The target is the probable chemoreceptor glutamine deamidase CheD, from bacteria.

Target sequence: MKNLLDTDLPVVNLHPGELFVAQEPTLITTLLGSCVSVCLFCPKQKTGAMCHGVMPVRSDLKIEDSFRFVDTSVRYMVEILTHGDVLCPNAGLVAKIFGGADVLDVRFGPMTDGRSIGSMNITAAREALARYHVPVSVEKVGGVHGCKLFFYTHTGDVLLRRIPRSFD

Starting minibinder: MELDLFINESSLEEIVEKIKKFGKGIKILIKEEDPDNKVYEVFLAADEEVSEETKEELVNFLLNYKKKPQDEQ

Predicted starting complex, target first:
Amino acid sequence: MKNLLDTDLPVVNLHPGELFVAQEPTLITTLLGSCVSVCLFCPKQKTGAMCHGVMPVRSDLKIEDSFRFVDTSVRYMVEILTHGDVLCPNAGLVAKIFGGADVLDVRFGPMTDGRSIGSMNITAAREALARYHVPVSVEKVGGVHGCKLFFYTHTGDVLLRRIPRSFD
Amino acid sequence: MELDLFINESSLEEIVEKIKKFGKGIKILIKEEDPDNKVYEVFLAADEEVSEETKEELVNFLLNYKKKPQDEQ
Repeated sequence: MKNLLDTDLPVVNLHPGELFVAQEPTLITTLLGSCVSVCLFCPKQKTGAMCHGVMPVRSDLKIEDSFRFVDTSVRYMVEILTHGDVLCPNAGLVAKIFGGADVLDVRFGPMTDGRSIGSMNITAAREALARYHVPVSVEKVGGVHGCKLFFYTHTGDVLLRRIPRSFD
Repeated sequence: MELDLFINESSLEEIVEKIKKFGKGIKILIKEEDPDNKVYEVFLAADEEVSEETKEELVNFLLNYKKKPQDEQ
């Protein structure tokens, strides 16, 4: 008898700037280039969440928050998964980080000091997770290839499918 | 085709044995990624001679392994 836990999972596809916090076992998928996904998993509760961040966070509070920003997305997911309870910080969350490829080979001017958008998104993810003391279990980031990401919220497992570089 | 699978040790042996059934053209490399949480990376690469049908079947197997058991695979 095969394990029925993997039967009939809902599938959620994230577009850039979206996130999803699962209320039941779910397969969350997304396509990454220079964008970064942070996958959060709580082993004790077997719950998880994933984001698709497009831009690093800015410290300037004049900019409207959105889930396009990596820091905002990580904060929201951590707050939901920990129930915002300051008496129970670090509810045993473990993070995995993916994406952040240099697929466009384009640099912003002086404001970015020549760093790729992918590199800046990776840094933002690391800093946001460190701010909430969430350990990073897996970091498969950078490079020059995009990927398709599949995250199983009830086990924390991830499948990455590398995107061929061929434009044609 | 290149795939990376990040899974817990408890699933590792079963998944690898099933992947091997897809043929010799599928290279399998295994690395312990997170010793504290017993997470392993299973890297898969398909040789050019592997048919697109076989590649698609492998991806479908991996996607459905955690989604729904199938009597026909």

All structures and binding outcomes here are computed from predicted complexes; none is measured.

## Mutant 1: L3F, K68E, Q73K

In silico, this mutant's affinity declines relative to the starting design, which remains the parent sequence. In the binder's first strand, Phe3 lies against target Leu159 and Arg161, as Leu3 does, so the ring finds no new partner. Binder loop positions 68 and 73 make no lasting contact before or after. The contacts do not explain the decline.

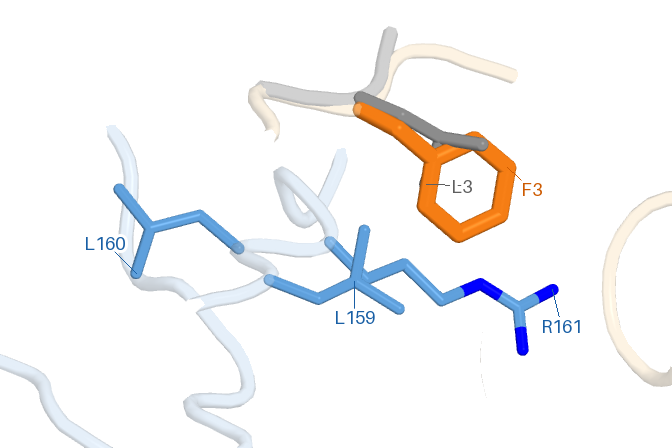
L3F beside target Leu159, Leu160 and Arg161, with the old side chain gray, the new one orange and target residues blue. Only one of the repeated predictions is pictured each time, with dashes for its possible hydrogen bonds; some don't hold up in repeat predictions, and the text doesn't count them.

## Mutant 2: E33Q, L63Y, K67Q

The modelled interface after these mutations is less stable. In the binder's second strand, Gln33 only grazes target Val138, on which Glu33 rests. In the second helix, Tyr63 keeps target Phe150 but trades Leu159 for Leu27, while Gln67 adds a hydrogen bond to target Thr7. Binder Glu2 also loses its backbone hydrogen bond with target Arg162, and these losses may outweigh the gains.

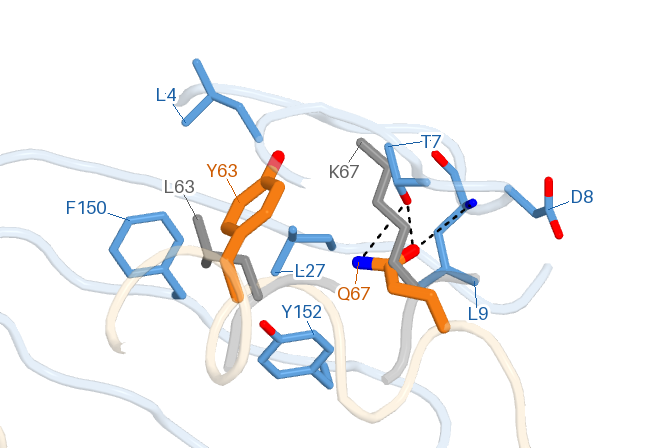
K67Q and L63Y with target Thr7, Leu9, Leu27, Phe150 and Tyr152.

## Mutant 3: D34Y, K67L, Q70W

Following these mutations, the target is predicted to be bound less well than by the parent sequence. Tyr34, in the second strand, extends from target Ser137 to Val138 and hydrogen-bonds to the Glu139 backbone. Leu67 adds target Thr7 to its Leu9 contact, and loop residue Trp70 finds no stable partner. However, the binder shifts, its Leu3 leaving target Leu159 and its Glu33 leaving target Val138. The added bulk may be accommodated at the expense of existing packing.

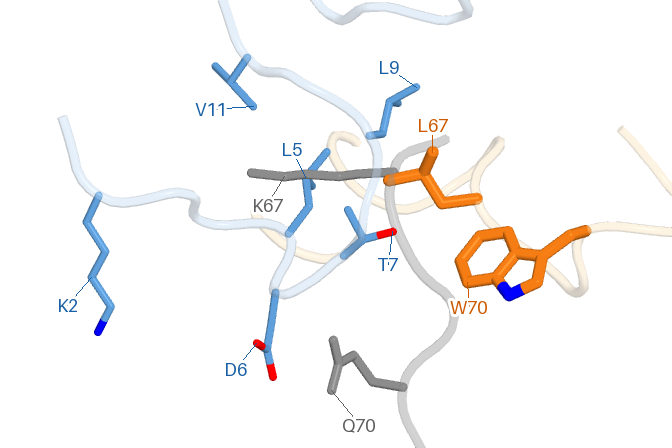
K67L and Q70W with target Leu5, Thr7 and Leu9.

## Mutant 4: I7V, D34N, K68G

This mutant is expected to lose affinity relative to the parent sequence. Val7 retains the first strand's contact with target Asp157, and Gly68 stays off the interface. Asn34, whose amide can donate a hydrogen bond where aspartate cannot, bonds to the backbone of target Ser137. Meanwhile, binder Leu63 loses its packing on target Leu159 and its hydrogen bond to Tyr152. That loosening may account for the loss, but no single mutation can be blamed.

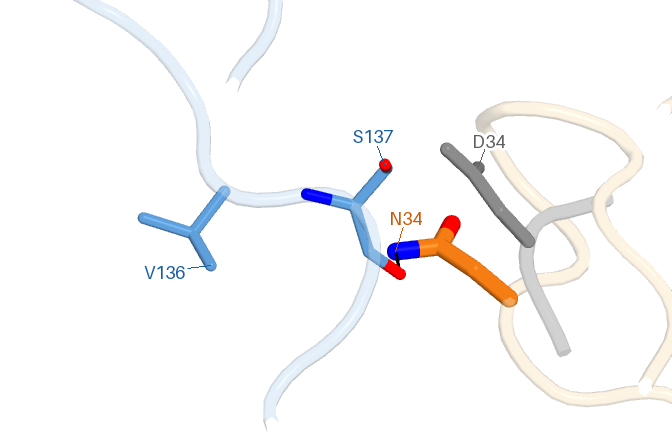
D34N beside target Val136 and Ser137.

## Mutant 5: D34N, N37F, V39I

Together, these changes help predicted binding, and the mutant becomes the parent sequence. Asn34 again bonds to the target Ser137 backbone. In the following binder loop, Asn37 only brushes the target, whereas Phe37 settles onto Val94, Pro135 and Ser137. In the third strand, the longer Ile39 packs against target Val138, which Val39 scarcely reaches. Binder Glu33 also gains a salt bridge with target Lys140. Covering this largely nonpolar patch plausibly drives the gain, although the mutant does not separate the contributions.

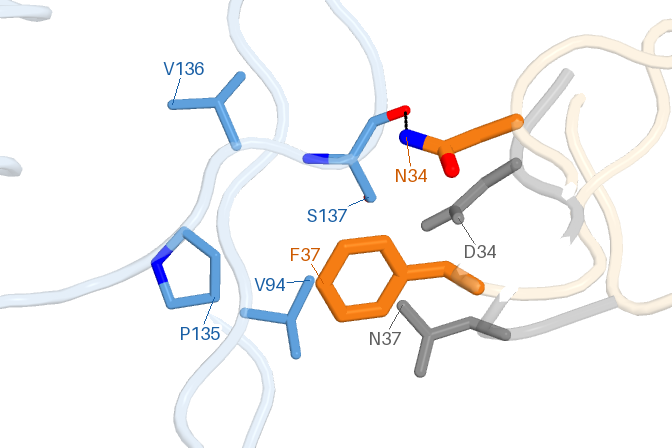
N37F and D34N with target Val94, Pro135, Val136 and Ser137.

## Mutant 6: L3M, L5I, F6Y

Computed affinity falls below that of the parent sequence. All three first-strand positions keep their target partners: Leu159 and Arg161 for Met3, Leu159 for Ile5, and Phe98, Val138, Lys140, Val158 and Leu160 for Tyr6. Binder Asp4 exchanges packing on target Leu160 for a salt bridge with Arg162. The contacts offer little explanation, though a hydroxyl in the mostly hydrophobic site around Tyr6, or the altered branching of Ile5, could be costly.

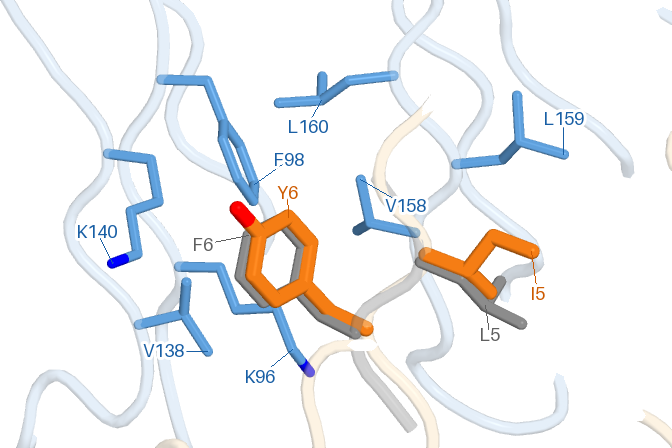
F6Y and L5I with target Phe98, Val138, Lys140 and Val158 to Leu160.

## Mutant 7: L5F, F6Q, N8S

The predicted interface is far less stable, and the binder can no longer be placed reliably. In the parent sequence, Leu5 rests on target Leu159, Phe6 occupies the site around target Phe98, and Asn8 merely skims target Asp157. Replacing that aromatic ring with polar glutamine is a likely cause, though the bulkier Phe5 may contribute.

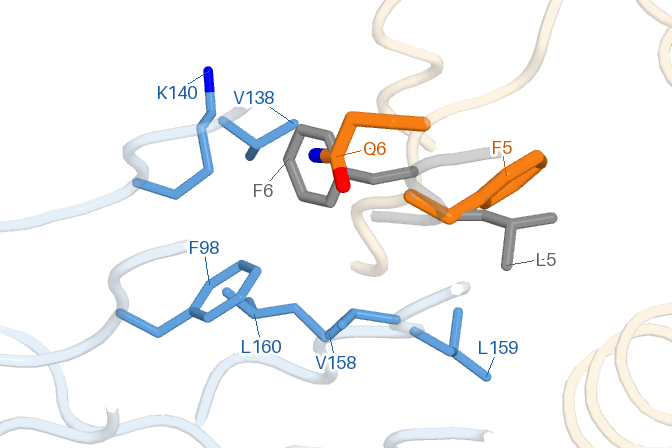
F6Q and L5F with target Phe98, Val138, Lys140 and Val158 to Leu160.

## Mutant 8: L5I

Following L5I alone, the target is expected to be bound far more weakly than by the parent sequence. Binder Leu5 packs against target Leu159, but Ile5 makes only glancing contact with it and Val158. The two residues are isomers, so shape probably matters: isoleucine branches closer to the backbone. Mutant 6 carries the same mutation with the contact intact and a smaller decline, suggesting that the cost depends on its neighbors.

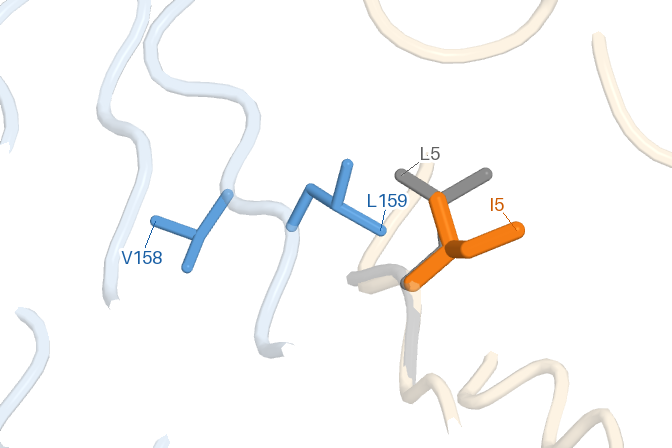
L5I beside target Val158 and Leu159.

## Mutant 9: P69R

After P69R, the binder shows roughly the same predicted affinity as the parent sequence, which is retained. Neither proline nor arginine engages the target consistently from this loop near the binder's C terminus. A salt bridge appears between binder Asp4 and target Arg162, without evident benefit.

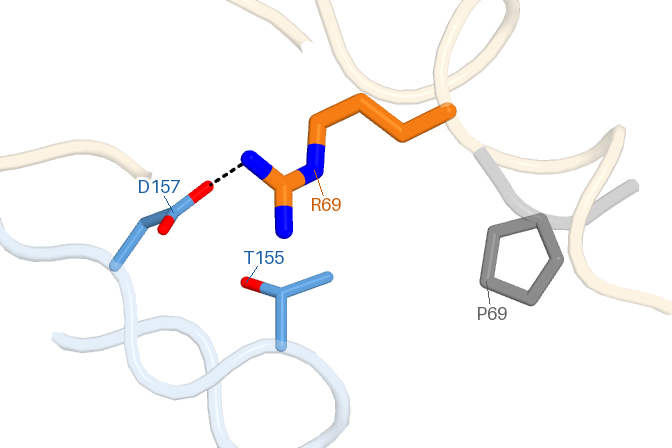
P69R near target Thr155 and Asp157, with the old binder laid onto the new pose.

## Mutant 10: F37S

The F37S change hurts modelled binding. Serine gives up the ring's packing on target Val94 and Pro135 and hardly reaches Ser137. Because binder Asn34 and Ile39 are unchanged, this suggests that Phe37 contributes in its own right, probably by shielding nonpolar surface that a small polar residue leaves exposed.

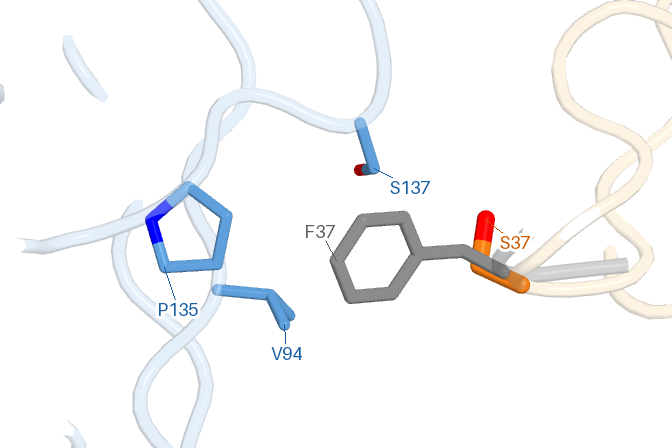
F37S with target Val94, Pro135 and Ser137.

## Mutant 11: I7H, N8F, K66M

In silico, this mutant's affinity drops far below that of the parent sequence. In the second helix, Met66 reaches target Tyr152 and Asp157 to Leu159, where Lys66 has no lasting contact. In the first strand, however, His7 contacts target Val138 instead of Asp157, and Phe8 only grazes Asp157. Binder Asp4 and Phe6 both lose target Leu160, and binder Asn34 no longer packs on target Ser137. A displaced strand may therefore outweigh anything Met66 offers.

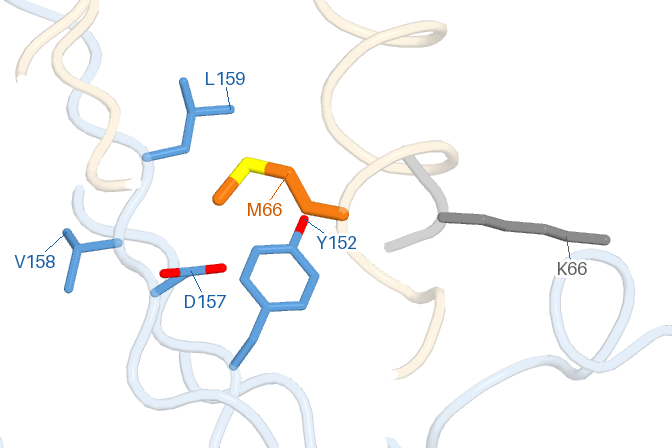
K66M with target Tyr152 and Asp157 to Leu159, the old binder laid onto the new pose.

## Mutant 12: E33D, N34D, K67L

The computed interface after these mutations is much less stable. The shorter Asp33 loses the salt bridge with target Lys140 and most of the contact with Val138, while Asp34 forfeits the hydrogen bond to the target Ser137 backbone. Leu67 packs on target Thr7, Leu9, Leu27 and Tyr152, which apparently cannot compensate for the weakened second strand.

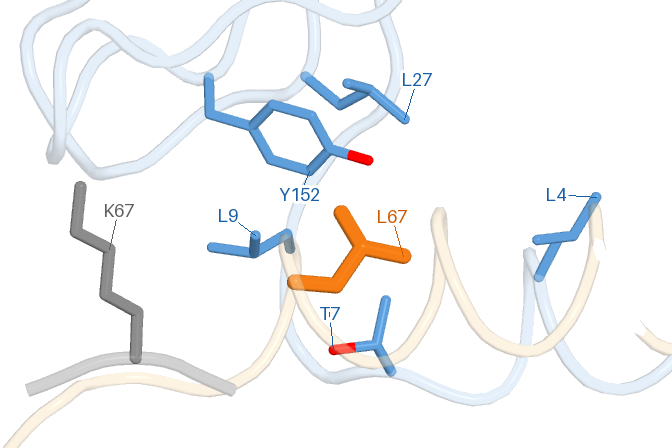
K67L with target Thr7, Leu9, Leu27 and Tyr152, the old binder laid onto the new pose.

## Mutant 13: E33D

Following E33D alone, the target is predicted to be bound worse than by the parent sequence. Aspartate keeps the charge but is one methylene shorter, and again it misses target Lys140 and only skims Val138. It may leave a carboxylate near the interface without a partner. The decline is smaller than in mutant 12, implying an additional cost there from N34D, K67L or both.

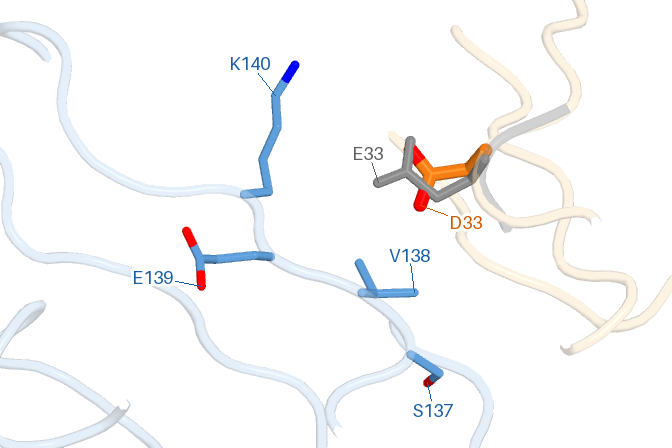
E33D beside target Ser137 to Lys140.

## Mutant 14: L3M, D4Y, E33S

This mutant is expected to show about the same affinity as the parent sequence, which is kept. Met3 preserves the contacts of Leu3. Tyr4 maintains backbone pairing and packing with target Leu160 and adds Lys140, though binder Phe6 loses Leu160. Ser33 gives up the salt bridge and most of its contact with target Val138. Either Tyr4 offsets these losses, or a neutral residue at position 33 costs less than aspartate.

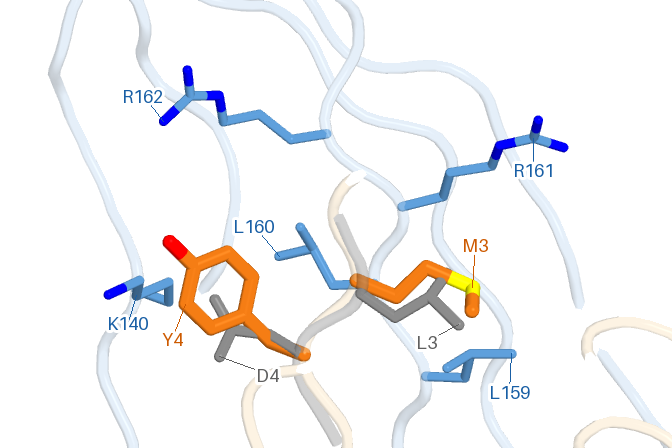
D4Y and L3M with target Lys140 and Leu159 to Arg162.

## Mutant 15: K66L

The K66L change helps predicted binding, and this mutant becomes the parent sequence. Binder Lys66 has no persistent partner, whereas Leu66 packs against target Tyr152 and Asp157. A hydrophobic side chain against the tyrosine ring plausibly secures the second helix, and the backbone hydrogen bond to Tyr152 passes from binder Leu62 to Leu63. The salt bridge between binder Glu33 and target Lys140 disappears, so it seems dispensable.

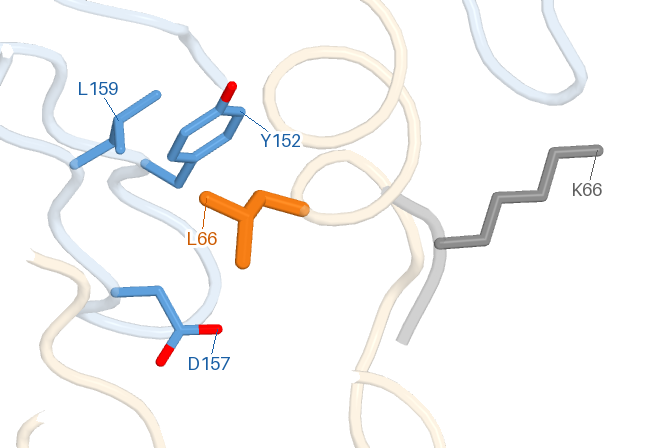
K66L with target Tyr152, Asp157 and Leu159, the old binder laid onto the new pose.

## Mutant 16: V59I

Computed affinity is on par with that of the parent sequence, so V59I is not adopted. In the second helix, Ile59 rests against target Arg161, which Val59 only brushes. A little extra contact with a flexible, charged side chain apparently adds little.

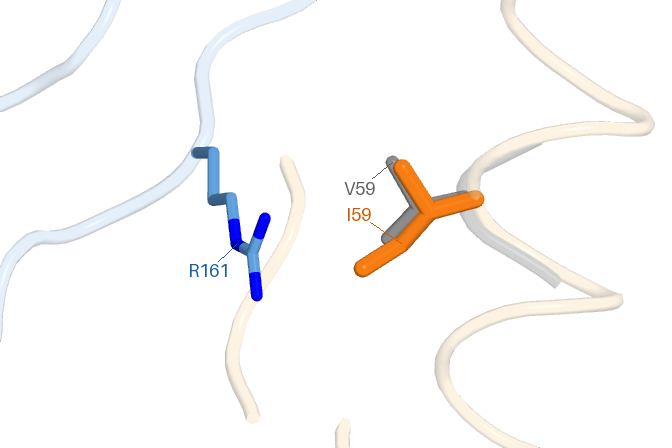
V59I beside target Arg161.

## Mutant 17: N64G

The modelled interface after N64G is about as stable as before, and the parent sequence stands. Asn64, in the second helix, only grazes target Leu5, and glycine makes no lasting contact, so there is probably little to lose.

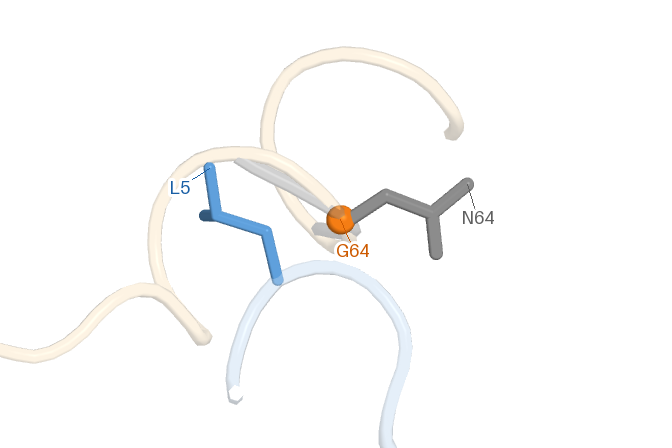
N64G near target Leu5.

## Final design and target preferences

The best design is mutant 15, carrying D34N, N37F, V39I and K66L. Its interface is confidently modelled, and it is predicted to bind far better than the starting design.

Final sequence: MELDLFINESSLEEIVEKIKKFGKGIKILIKEENPDFKIYEVFLAADEEVSEETKEELVNFLLNYLKKPQDEQ

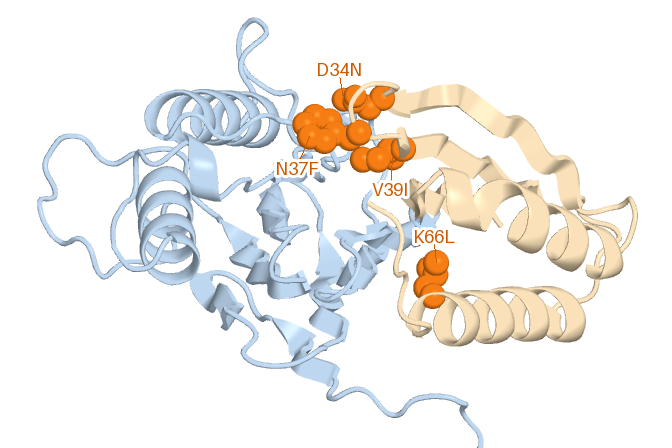
The final complex, with the target pale blue, the binder pale orange and side chains that differ from the start as orange spheres.

The predictions favor a first strand whose Glu2, Asp4 and Phe6 pair through the backbone with target Arg162, Leu160 and Val158. They favor leucine at binder position 5, against target Leu159, and phenylalanine at position 6, in the hydrophobic site around target Phe98.

On one flank, they favor a large nonpolar residue at binder position 37, over target Val94 and Pro135, accompanied by isoleucine at 39 on target Val138 and a hydrogen-bond donor at 34 for the target Ser137 backbone. On the other, they favor helical leucines at binder positions 63 and 66, covering target Phe150, Leu159 and Tyr152. Binder Glu2, Glu41 and Glu56 complement target Arg162, Lys140 and Arg161, although their individual value is untested.

The predictions disfavor isoleucine at binder position 5, aspartate at 33 and serine at 37, and, less certainly, polar groups at 6. The substitutions at 59, 64 and 69 make little difference, and new contacts tend not to pay when the first strand's packing is disturbed.